# Variants of a minibinder against a Rap1a immunity protein domain

The starting design is an 80-residue minibinder that meets its target with two helices and the loop between them. The target is a Rap1a immunity protein domain-containing protein from Erythrobacteraceae. All structures and outcomes here are computational predictions, untested by experiment.

Target sequence: MYRHILGGIAALTFATSAQAGPADVNAQAFYVDAVELVDKGMGALFDKRTKPRMAQLKAAGQLAREENEAGKAKGKPVYCVSEAERKKGLDAKSAVRILGALPESDRRKMTLAQAWRAALIREYPCR

Starting design: LNRSDYDGIGGLSLDELRRKKAQFEREVEEEFSRLFVAPGLFPEQPEANPPFTIDELEAFAAEKMAEFDELIAEREAEQA

The predicted pose of the binder on its target:
């Protein structure tokens, strides 16, 4: 396992993509469920879809955060969040709203990772 | 959401139980909303110790809602 990591300098983005991650789910399928879950309020807590969908969004967020932190280290962030926005955070309703601002045709063709990244760029543009 | 705010509700009147149940429902929904977008989505706020995991919140909510509903049904039957 770890022997495949030893080529650090030679591994530009060497990924063994043998297996889909939680953020590789279809973005439109995620979006439809997320809208329904947000509409249920407290009832979503008892819906079996909630835990997998939370894990998927967290994974998509972590990938976007990692990319943006790497970009910031090079002076080229992917999206730009103000200090006030960082302190406020992003609740479930807002997450669904900004994902929904993407065209449906785009969400149908994207993984959640791709769509969430695009949603963050749209909502938090670097000026 | 504080677990201890909902201890000892068996002494409450029907009206107090209804108001306290509504308060509990609002606080659970707020706590659940925070779990969805826990600070791990943005780097400025690493969550060291969240007050509830989703499993803990689900179990606590189920237990307390059952307790509220049972007590309310008892008070309503006493007034019939």
């Amino acid at each position: 396992m770890y022997r495949h990591i030893l080529g650090g300098i030679a591994a530009l983005t060497f990924a063994t993509s043998a297996q889909a991650g939680p953020a590789d789910v279809n973005a439109q399928a995620f979006y439809v469920d997320a809208v329904e879950l947000v509409d249920k309020g407290m009832g979503a807590l008892f819906d079996k879809r909630t835990k997998p969908r939370m894990a998927q969004l967290k994974a998509a967020g972590q990938l976007a955060r990692e990319e943006n932190e790497a970009g910031k280290a090079k002076g080229k962030p992917v999206y730009c969040v103000s200090e006030a926005e960082r302190k406020k955070g992003l609740d479930a309703k807002s997450a669904v709203r900004i994902l929904g601002a993407l065209p449906e045709s785009d969400r149908r063709k994207m993984t959640l990772a791709q769509a969430w990244r695009a949603a963050l760029i749209r909502e938090y543009p670097c000026r | 959401l504080n677990r201890s705010d909902y201890d000892g509700i068996g002494g409450l009147s029907l009206d107090e139980l209804r108001r306290k149940k509504a308060q509990f429902e609002r606080e659970v929904e707020e706590e659940f909303s925070r779990l969805f977008v826990a600070p791990g989505l943005f780097p400025e706020q690493p969550e060291a110790n969240p007050p509830f995991t989703i499993d803990e919140l689900e179990a606590f909510a189920a237990e307390k809602m059952a307790e509220f509903d049972e007590l309310i049904a008892e008070r309503e039957a006493e007034q019939a």

The binder's first helix sets Phe32 against target Ala44, Leu45, Thr50 and Met54, and Phe36 against target Met54, Leu57 and Ala92. The loop runs past target Arg65, Val81 and Leu90. The second helix covers target Leu45 and Phe46, while its Asp55 and Glu58 form salt bridges with target Lys51. Each variant is made from the current lead, the best design so far, and compared with it. Mutations are always in the binder.

## Pro39→Gln and Glu58→Phe

Pro39, in the loop, grazes target Arg65; Glu58, in the second helix, meets target Leu45, Phe46 and Lys51. With glutamine and phenylalanine in their places, the design ranks worse. Gln39 reaches target Lys58, while Phe58 touches target Leu45, Thr50 and Lys51 but cannot form a salt bridge. Binder Leu57 loses target Leu45, so the ring may disturb neighboring packing.

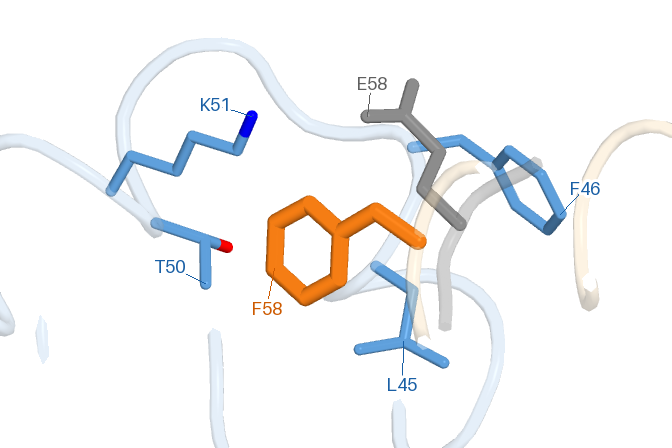
Glu58→Phe, with the old side chain in gray, the new one in orange, and target Leu45, Phe46, Thr50 and Lys51 in blue. Only one of the repeated predictions is pictured each time, with dashes for its possible hydrogen bonds; the text follows the consensus of the predictions, so the two can differ.

## Asp55→Met and Met65→Tyr

In the second helix, methionine replaces Asp55, the partner of target Lys51, and tyrosine replaces Met65, which rests on target Met42. The result is a predicted loss. Met55 only brushes the lysine, Tyr65 shifts to target Phe46, and the first helix loses contacts with target Gly41 and Met42. Either the missing charge pair or the looser packing could be responsible.

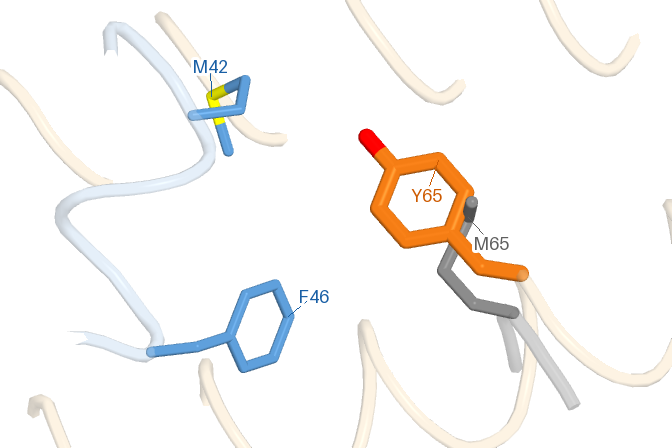
Met65→Tyr beside target Met42 and Phe46.

## Phe36→Asp and Glu58→Gly

Phe36, lying against target Met54, Leu57 and Ala92, becomes aspartate; Glu58, beside target Leu45, Phe46 and Lys51, becomes glycine. Together they are expected to hurt. Asp36 finds no lasting partner and Gly58 hardly reaches the target, although binder Val37 and Leu41 gain contacts. A carboxylate probably suits the nonpolar site poorly, and glycine may also weaken the second helix.

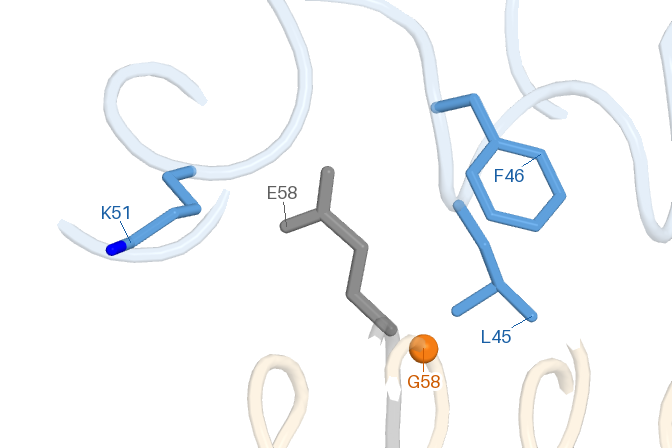
Glu58→Gly with target Leu45, Phe46 and Lys51.

## Phe36→Glu and Leu57→Asp

Glutamate now replaces Phe36 at the same site, and aspartate replaces binder Leu57, which touches target Leu45 from the second helix. This variant ranks far worse. The binder can no longer be placed reliably, plausibly because two hydrophobic contacts have become charges that are costly to bury.

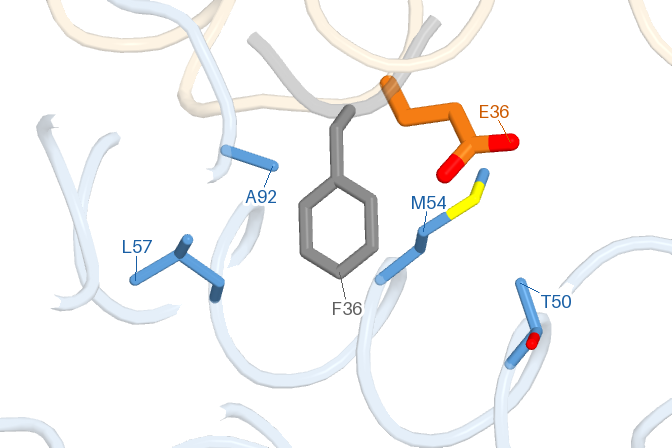
Phe36→Glu with target Thr50, Met54, Leu57 and Ala92.

## Val28→Trp and Phe36→Tyr

In the first helix, Val28, which touches target Met42, becomes tryptophan, and Phe36 gains a hydroxyl near target Met54, Leu57 and Ala92. The predicted loss is large, and the binder's position is again uncertain. The indole may be too bulky, or the hydroxyl unwelcome among nonpolar groups; the pairing leaves both possibilities open.

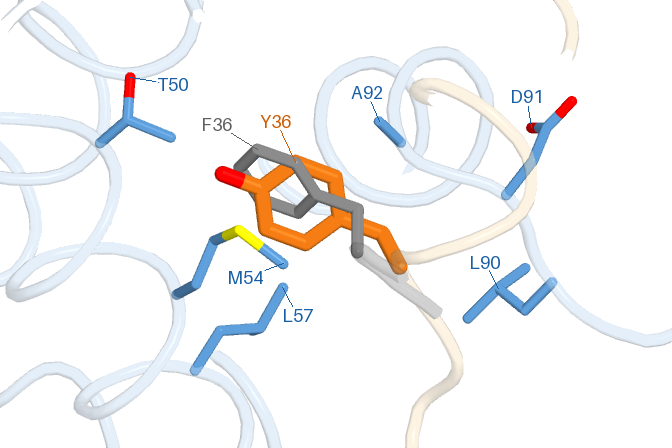
Phe36→Tyr near target Met54, Leu57, Leu90 and Ala92.

## Phe32→Met and Gly40→Ala

Phe32, which contacts target Ala44, Leu45, Thr50 and Met54, becomes methionine. Loop residue Gly40, whose backbone hydrogen-bonds to target Arg65, becomes alanine. The variant ranks better and becomes the current lead.

Met32 lies against target Met42, Ala44 and Leu45. Ala40 meets target Leu57 and Trp116, with a backbone hydrogen bond to the latter, while binder Phe36 exchanges target Ala92 for Phe30 and Arg53. The added methyl may seat the loop on a hydrophobic patch, though neither mutation is tested alone.

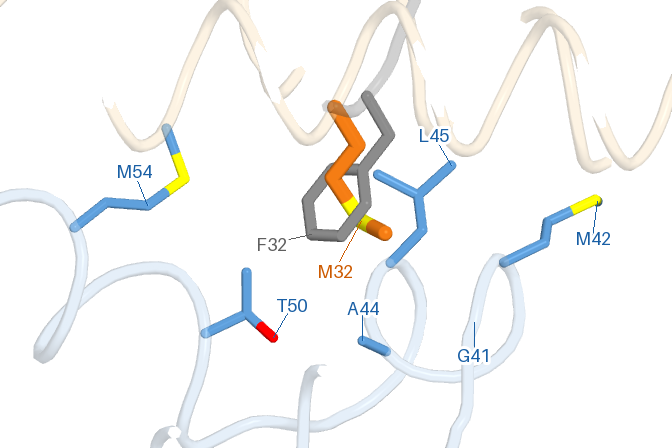
Phe32→Met among target Met42, Ala44, Leu45, Thr50 and Met54.

## Ala40→Ile and Ile54→Gln

Isoleucine replaces Ala40 beside target Leu57 and Trp116, and glutamine replaces Ile54, a second-helix contact for target Leu45, Lys51 and Met54. The combination is expected to hurt. Ile40 adds target Lys58, and its backbone bond moves from target Trp116 to Arg65. Gln54 keeps only the lysine, and binder Phe36 loses target Phe30, Arg53 and Leu57. Extra bulk in the loop may displace that ring, or the polar glutamine may sacrifice useful packing.

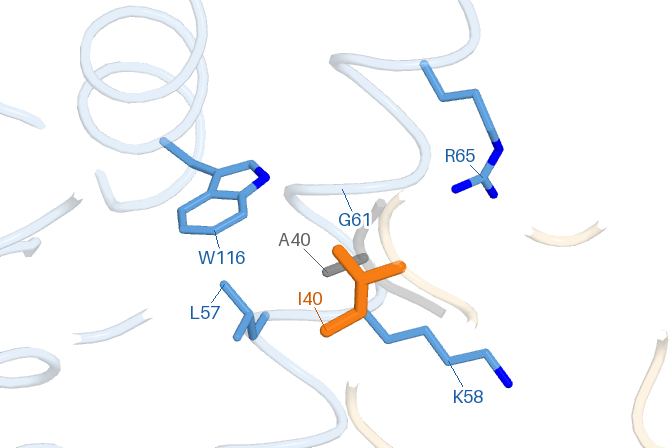
Ala40→Ile with target Leu57, Lys58, Arg65 and Trp116.

## Glu29→Gln and Ser33→Leu

On the first helix, Glu29 touches target Gly41 and Ser33 hydrogen-bonds to the backbone of target Ala92. Changing them to glutamine and leucine leaves the ranking about the same, and neither is kept. Gln29 adds a hydrogen bond to the backbone of target Val38, while Leu33 trades its bond for nonpolar contact with the same alanine. These effects may cancel.

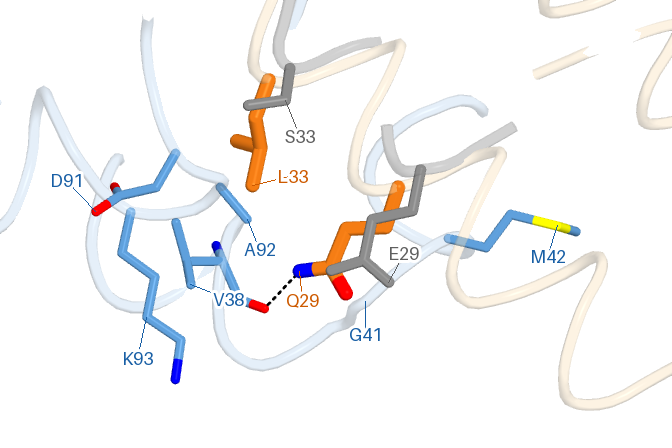
Glu29→Gln and Ser33→Leu near target Val38, Gly41 and Ala92.

## Gln45→Leu

Loop residue Gln45, in glancing contact with target Arg86, becomes leucine. No clear gain or loss is predicted, so the current lead stands. The leucine remains just as peripheral. Binder Ala40 loses its bond to target Trp116 and binder Glu58 its salt bridge to target Lys51, suggesting that neither is essential here.

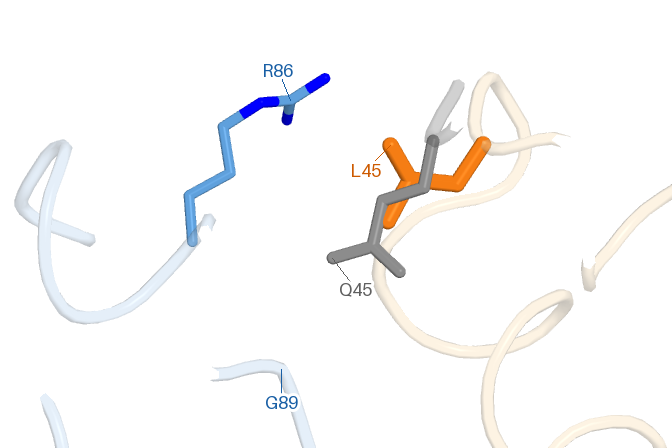
Gln45→Leu beside target Arg86 and Gly89.

## Ala40→Trp and Ala62→Glu

Ala40, against target Leu57 and Trp116, becomes tryptophan; Ala62, facing target Phe46 from the second helix, becomes glutamate. The design ranks worse. Trp40 extends to target Lys58, Gly61 and Leu90 but loses the backbone bond, and Glu62 only skims target Phe46. Binder Phe36 again loses target Phe30 and Arg53, consistent with crowding from position 40, although the new charge may also contribute.

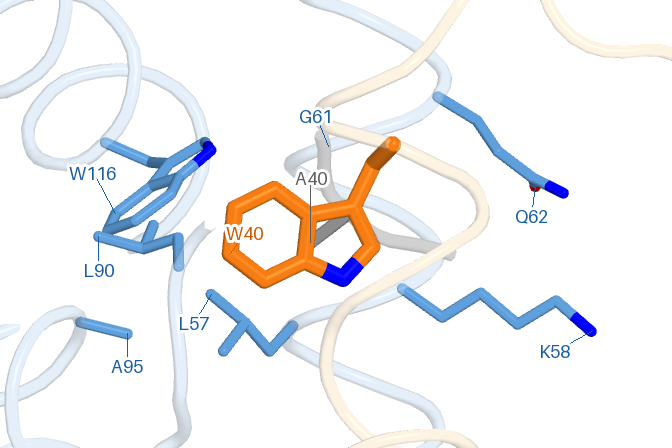
Ala40→Trp among target Leu57, Lys58, Gly61, Leu90 and Trp116.

## Val28→Met and Asp55→Pro

Methionine replaces Val28 beside target Met42, and proline replaces Asp55 opposite target Lys51. A predicted loss follows. Met28 keeps the valine's partner, but Pro55 makes no persistent contact. Despite new contacts along the first helix, binder Phe36 loses target Phe30, Arg53 and Leu57. Proline removes a salt bridge and may strain its helix, while the longer methionine could shift the fit.

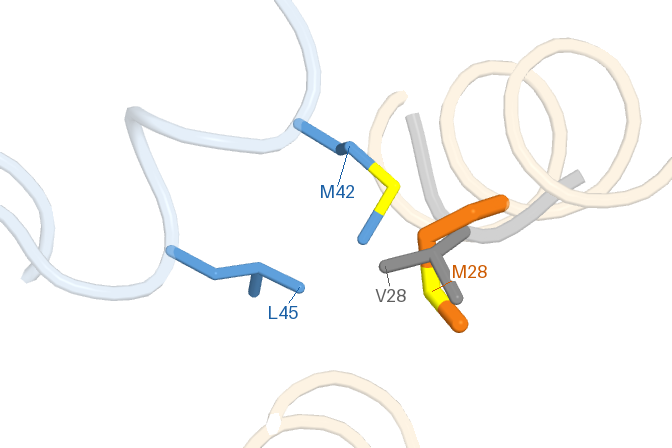
Val28→Met with target Met42 and Leu45.

## Glu29→Ser and Phe42→Tyr

Glu29, next to target Gly41, becomes serine, and loop residue Phe42, touching target Val81, Arg86 and Gly89, becomes tyrosine. The variant ranks roughly level with the current lead and is set aside. Ser29 adds target Met42, whereas Tyr42 retains only target Arg86. Both positions may be tolerant, or their changes may offset each other.

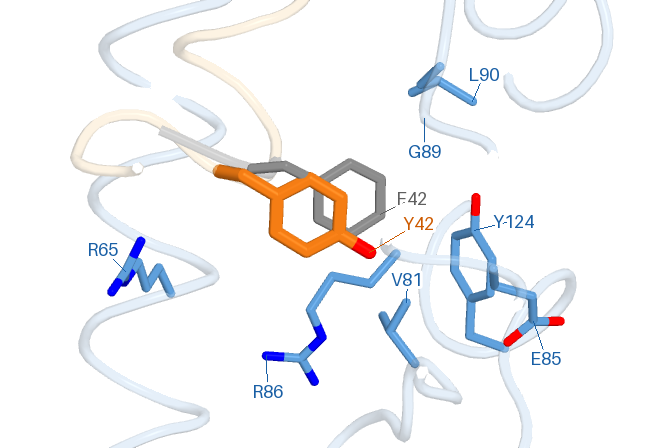
Phe42→Tyr near target Val81, Arg86 and Gly89.

## Gln45→His

Histidine takes the place of Gln45, at the edge of target Arg86. The ranking is essentially unchanged, and glutamine stays. Binder Glu44 gains a salt bridge to target Arg65, while binder Ala40 loses its bond to target Trp116. His45 itself scarcely meets the target, which probably explains why substitution here matters little.

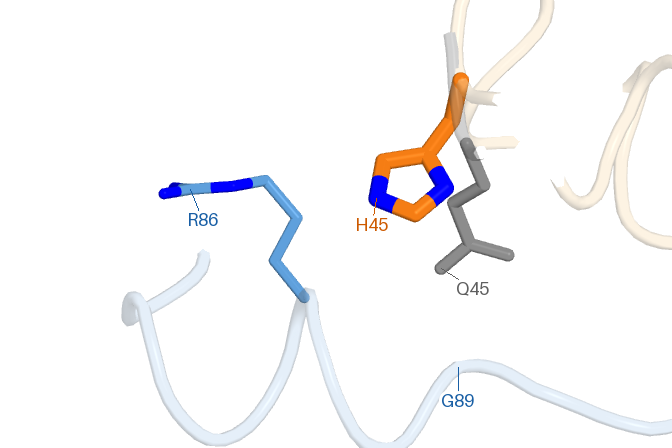
Gln45→His beside target Arg86 and Gly89.

## Pro39→Gly

Pro39, which in the current lead leans on target Lys58, becomes glycine. This single mutation brings a large predicted gain and is carried forward.

The Gly39 backbone hydrogen-bonds to target Arg65, binder Glu44 forms a salt bridge with target Lys58, and binder Phe36 regains target Ala92. Some contacts disappear, including the salt bridge from binder Glu58 to target Lys51. Glycine allows backbone angles that proline forbids, so the loop can probably settle into a better fit. The earlier glutamine offers less freedom, though its effect is mixed with that of Glu58→Phe.

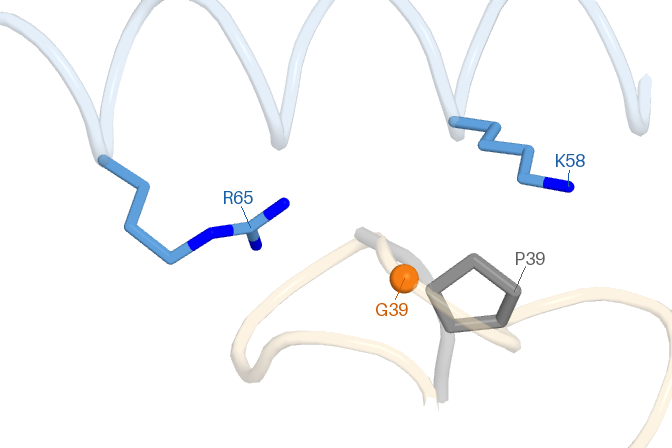
Pro39→Gly with target Lys58 and Arg65.

## Val28→Ala and Met32→Phe

Val28, on target Met42, shrinks to alanine, and Met32, now touching target Ala44 and Leu45, returns to phenylalanine. The pair is expected to help, and both enter the current lead.

Ala28 still reaches target Met42, Phe32 adds target Thr50, and binder Phe36 gains target Ala34. Binder Ile54 and Glu58 give up target Leu45. A small residue one turn from the ring may let the first helix sit closer, but the two contributions cannot be separated.

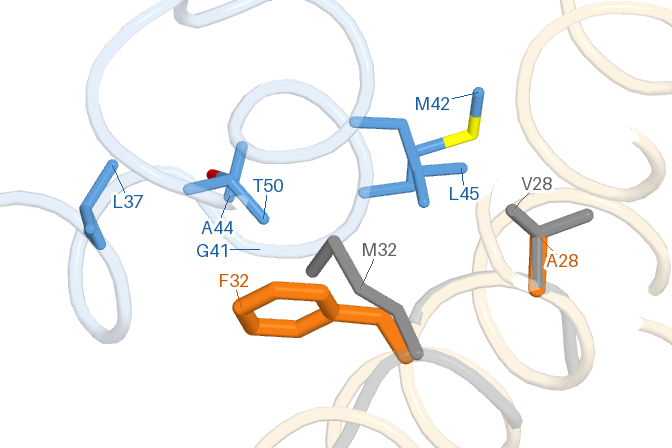
Val28→Ala and Met32→Phe with target Met42, Ala44, Leu45 and Thr50.

## Pro43→Ser

Pro43, a loop residue resting against target Arg65, becomes serine. The predicted effect is neutral, and proline is retained. Ser43 hydrogen-bonds to the same arginine, perhaps an even exchange for the proline's packing.

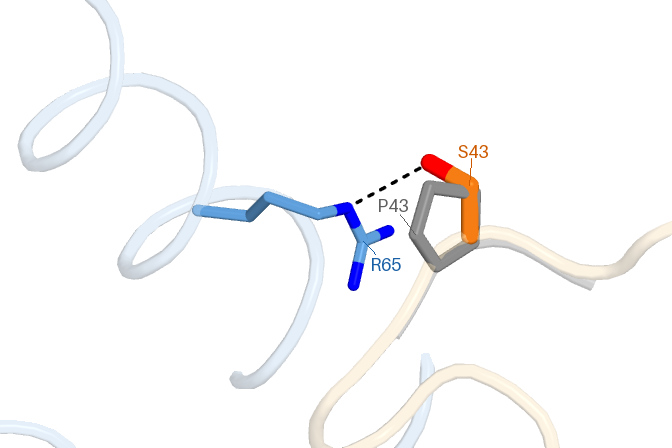
Pro43→Ser beside target Arg65.

## Glu29→Gly and Pro46→Asp

Glycine replaces Glu29, which now contacts target Gly41 and Met42, and aspartate replaces Pro46, a loop residue without a regular target partner. The design ranks about the same and is not adopted. Gly29 keeps only faint contact and Asp46 stays unengaged. New contacts from binder Phe32 to target Leu37 and binder Ala61 to target Met42 may compensate.

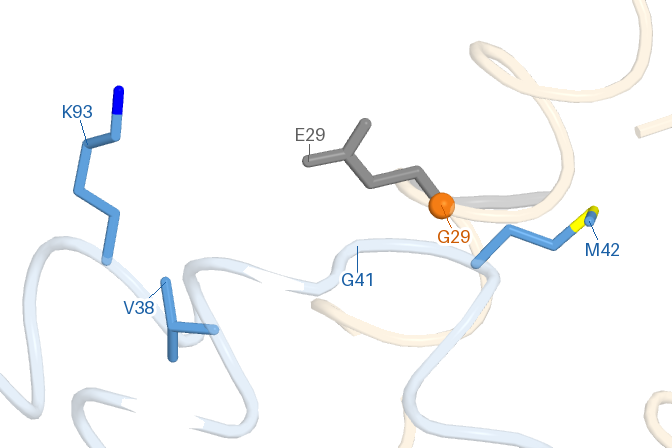
Glu29→Gly near target Val38, Gly41, Met42 and Lys93.

## Asp55→Ser and Met65→Arg

Asp55, paired with target Lys51, becomes serine, and Met65, on target Met42, becomes arginine. Little change is predicted, leaving the current lead in place. Ser55 hydrogen-bonds to the lysine, and binder Glu58 renews its salt bridge there. The new arginine lies along target Met42 and Phe46, its long aliphatic stem probably standing in for methionine.

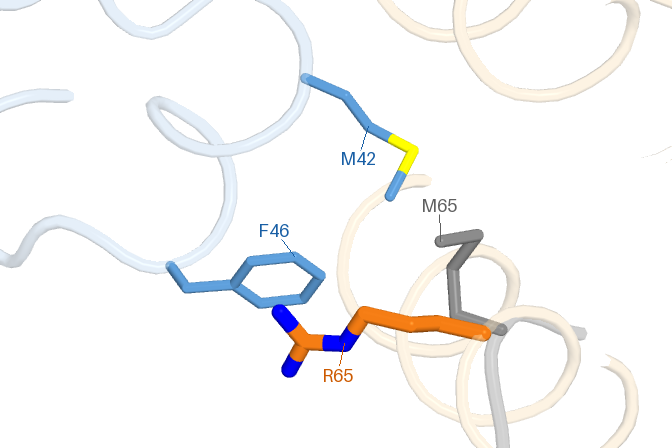
Met65→Arg with target Met42 and Phe46.

## The final design: Val28→Ala, Pro39→Gly and Gly40→Ala

The best design overall carries these three mutations, with Phe32 restored. It ranks far better than the start, and its interface is predicted with confidence.

Final design: LNRSDYDGIGGLSLDELRRKKAQFEREAEEEFSRLFVAGALFPEQPEANPPFTIDELEAFAAEKMAEFDELIAEREAEQA

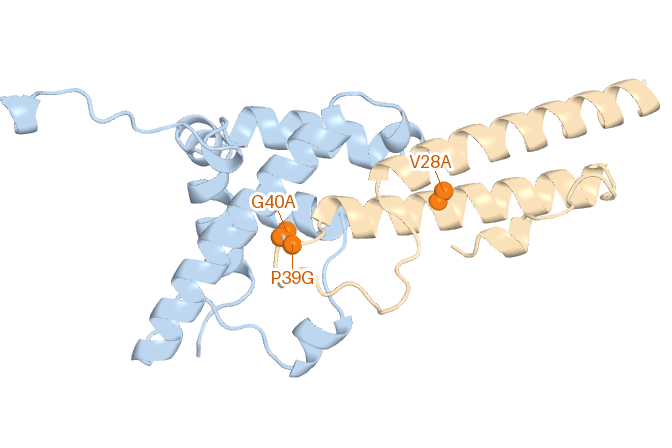
The final complex, with the target pale blue, the binder pale orange and side chains that differ from the start as orange spheres.

## What this target wants from a binder

The predictions favor a hydrophobic face on the first helix. Binder Phe36 sits among target Phe30, Ala34, Leu37, Arg53, Met54, Leu57 and Ala92, and every variant replacing it with an acid or tyrosine ranks worse, though each carries a second mutation. Binder Phe32 covers target Ala44, Leu45 and Thr50, and methionine is also accommodated at that position. Alanine appears to suit position 28, where methionine and tryptophan accompany predicted losses.

In the loop, the predictions favor small residues at 39 and 40. Glycine at 39, bonding through its backbone to target Arg65, is the only gain traced to a single mutation. Alanine at 40 fits against target Leu57 and Trp116; isoleucine and tryptophan touch more of the target, yet their variants rank worse.

On the second helix, the favored pattern keeps binder Ile54, Leu57 and Ala62 nonpolar against target Met54, Leu45 and Phe46, retains Glu58, and offers target Lys51 a polar partner at position 55. Binder positions 29, 33, 42, 43, 45 and 46 appear to tolerate the changes tried. The predictions argue against charges on the hydrophobic face, bulk at 28 or 40, methionine or proline at 55, and a rigid proline at 39.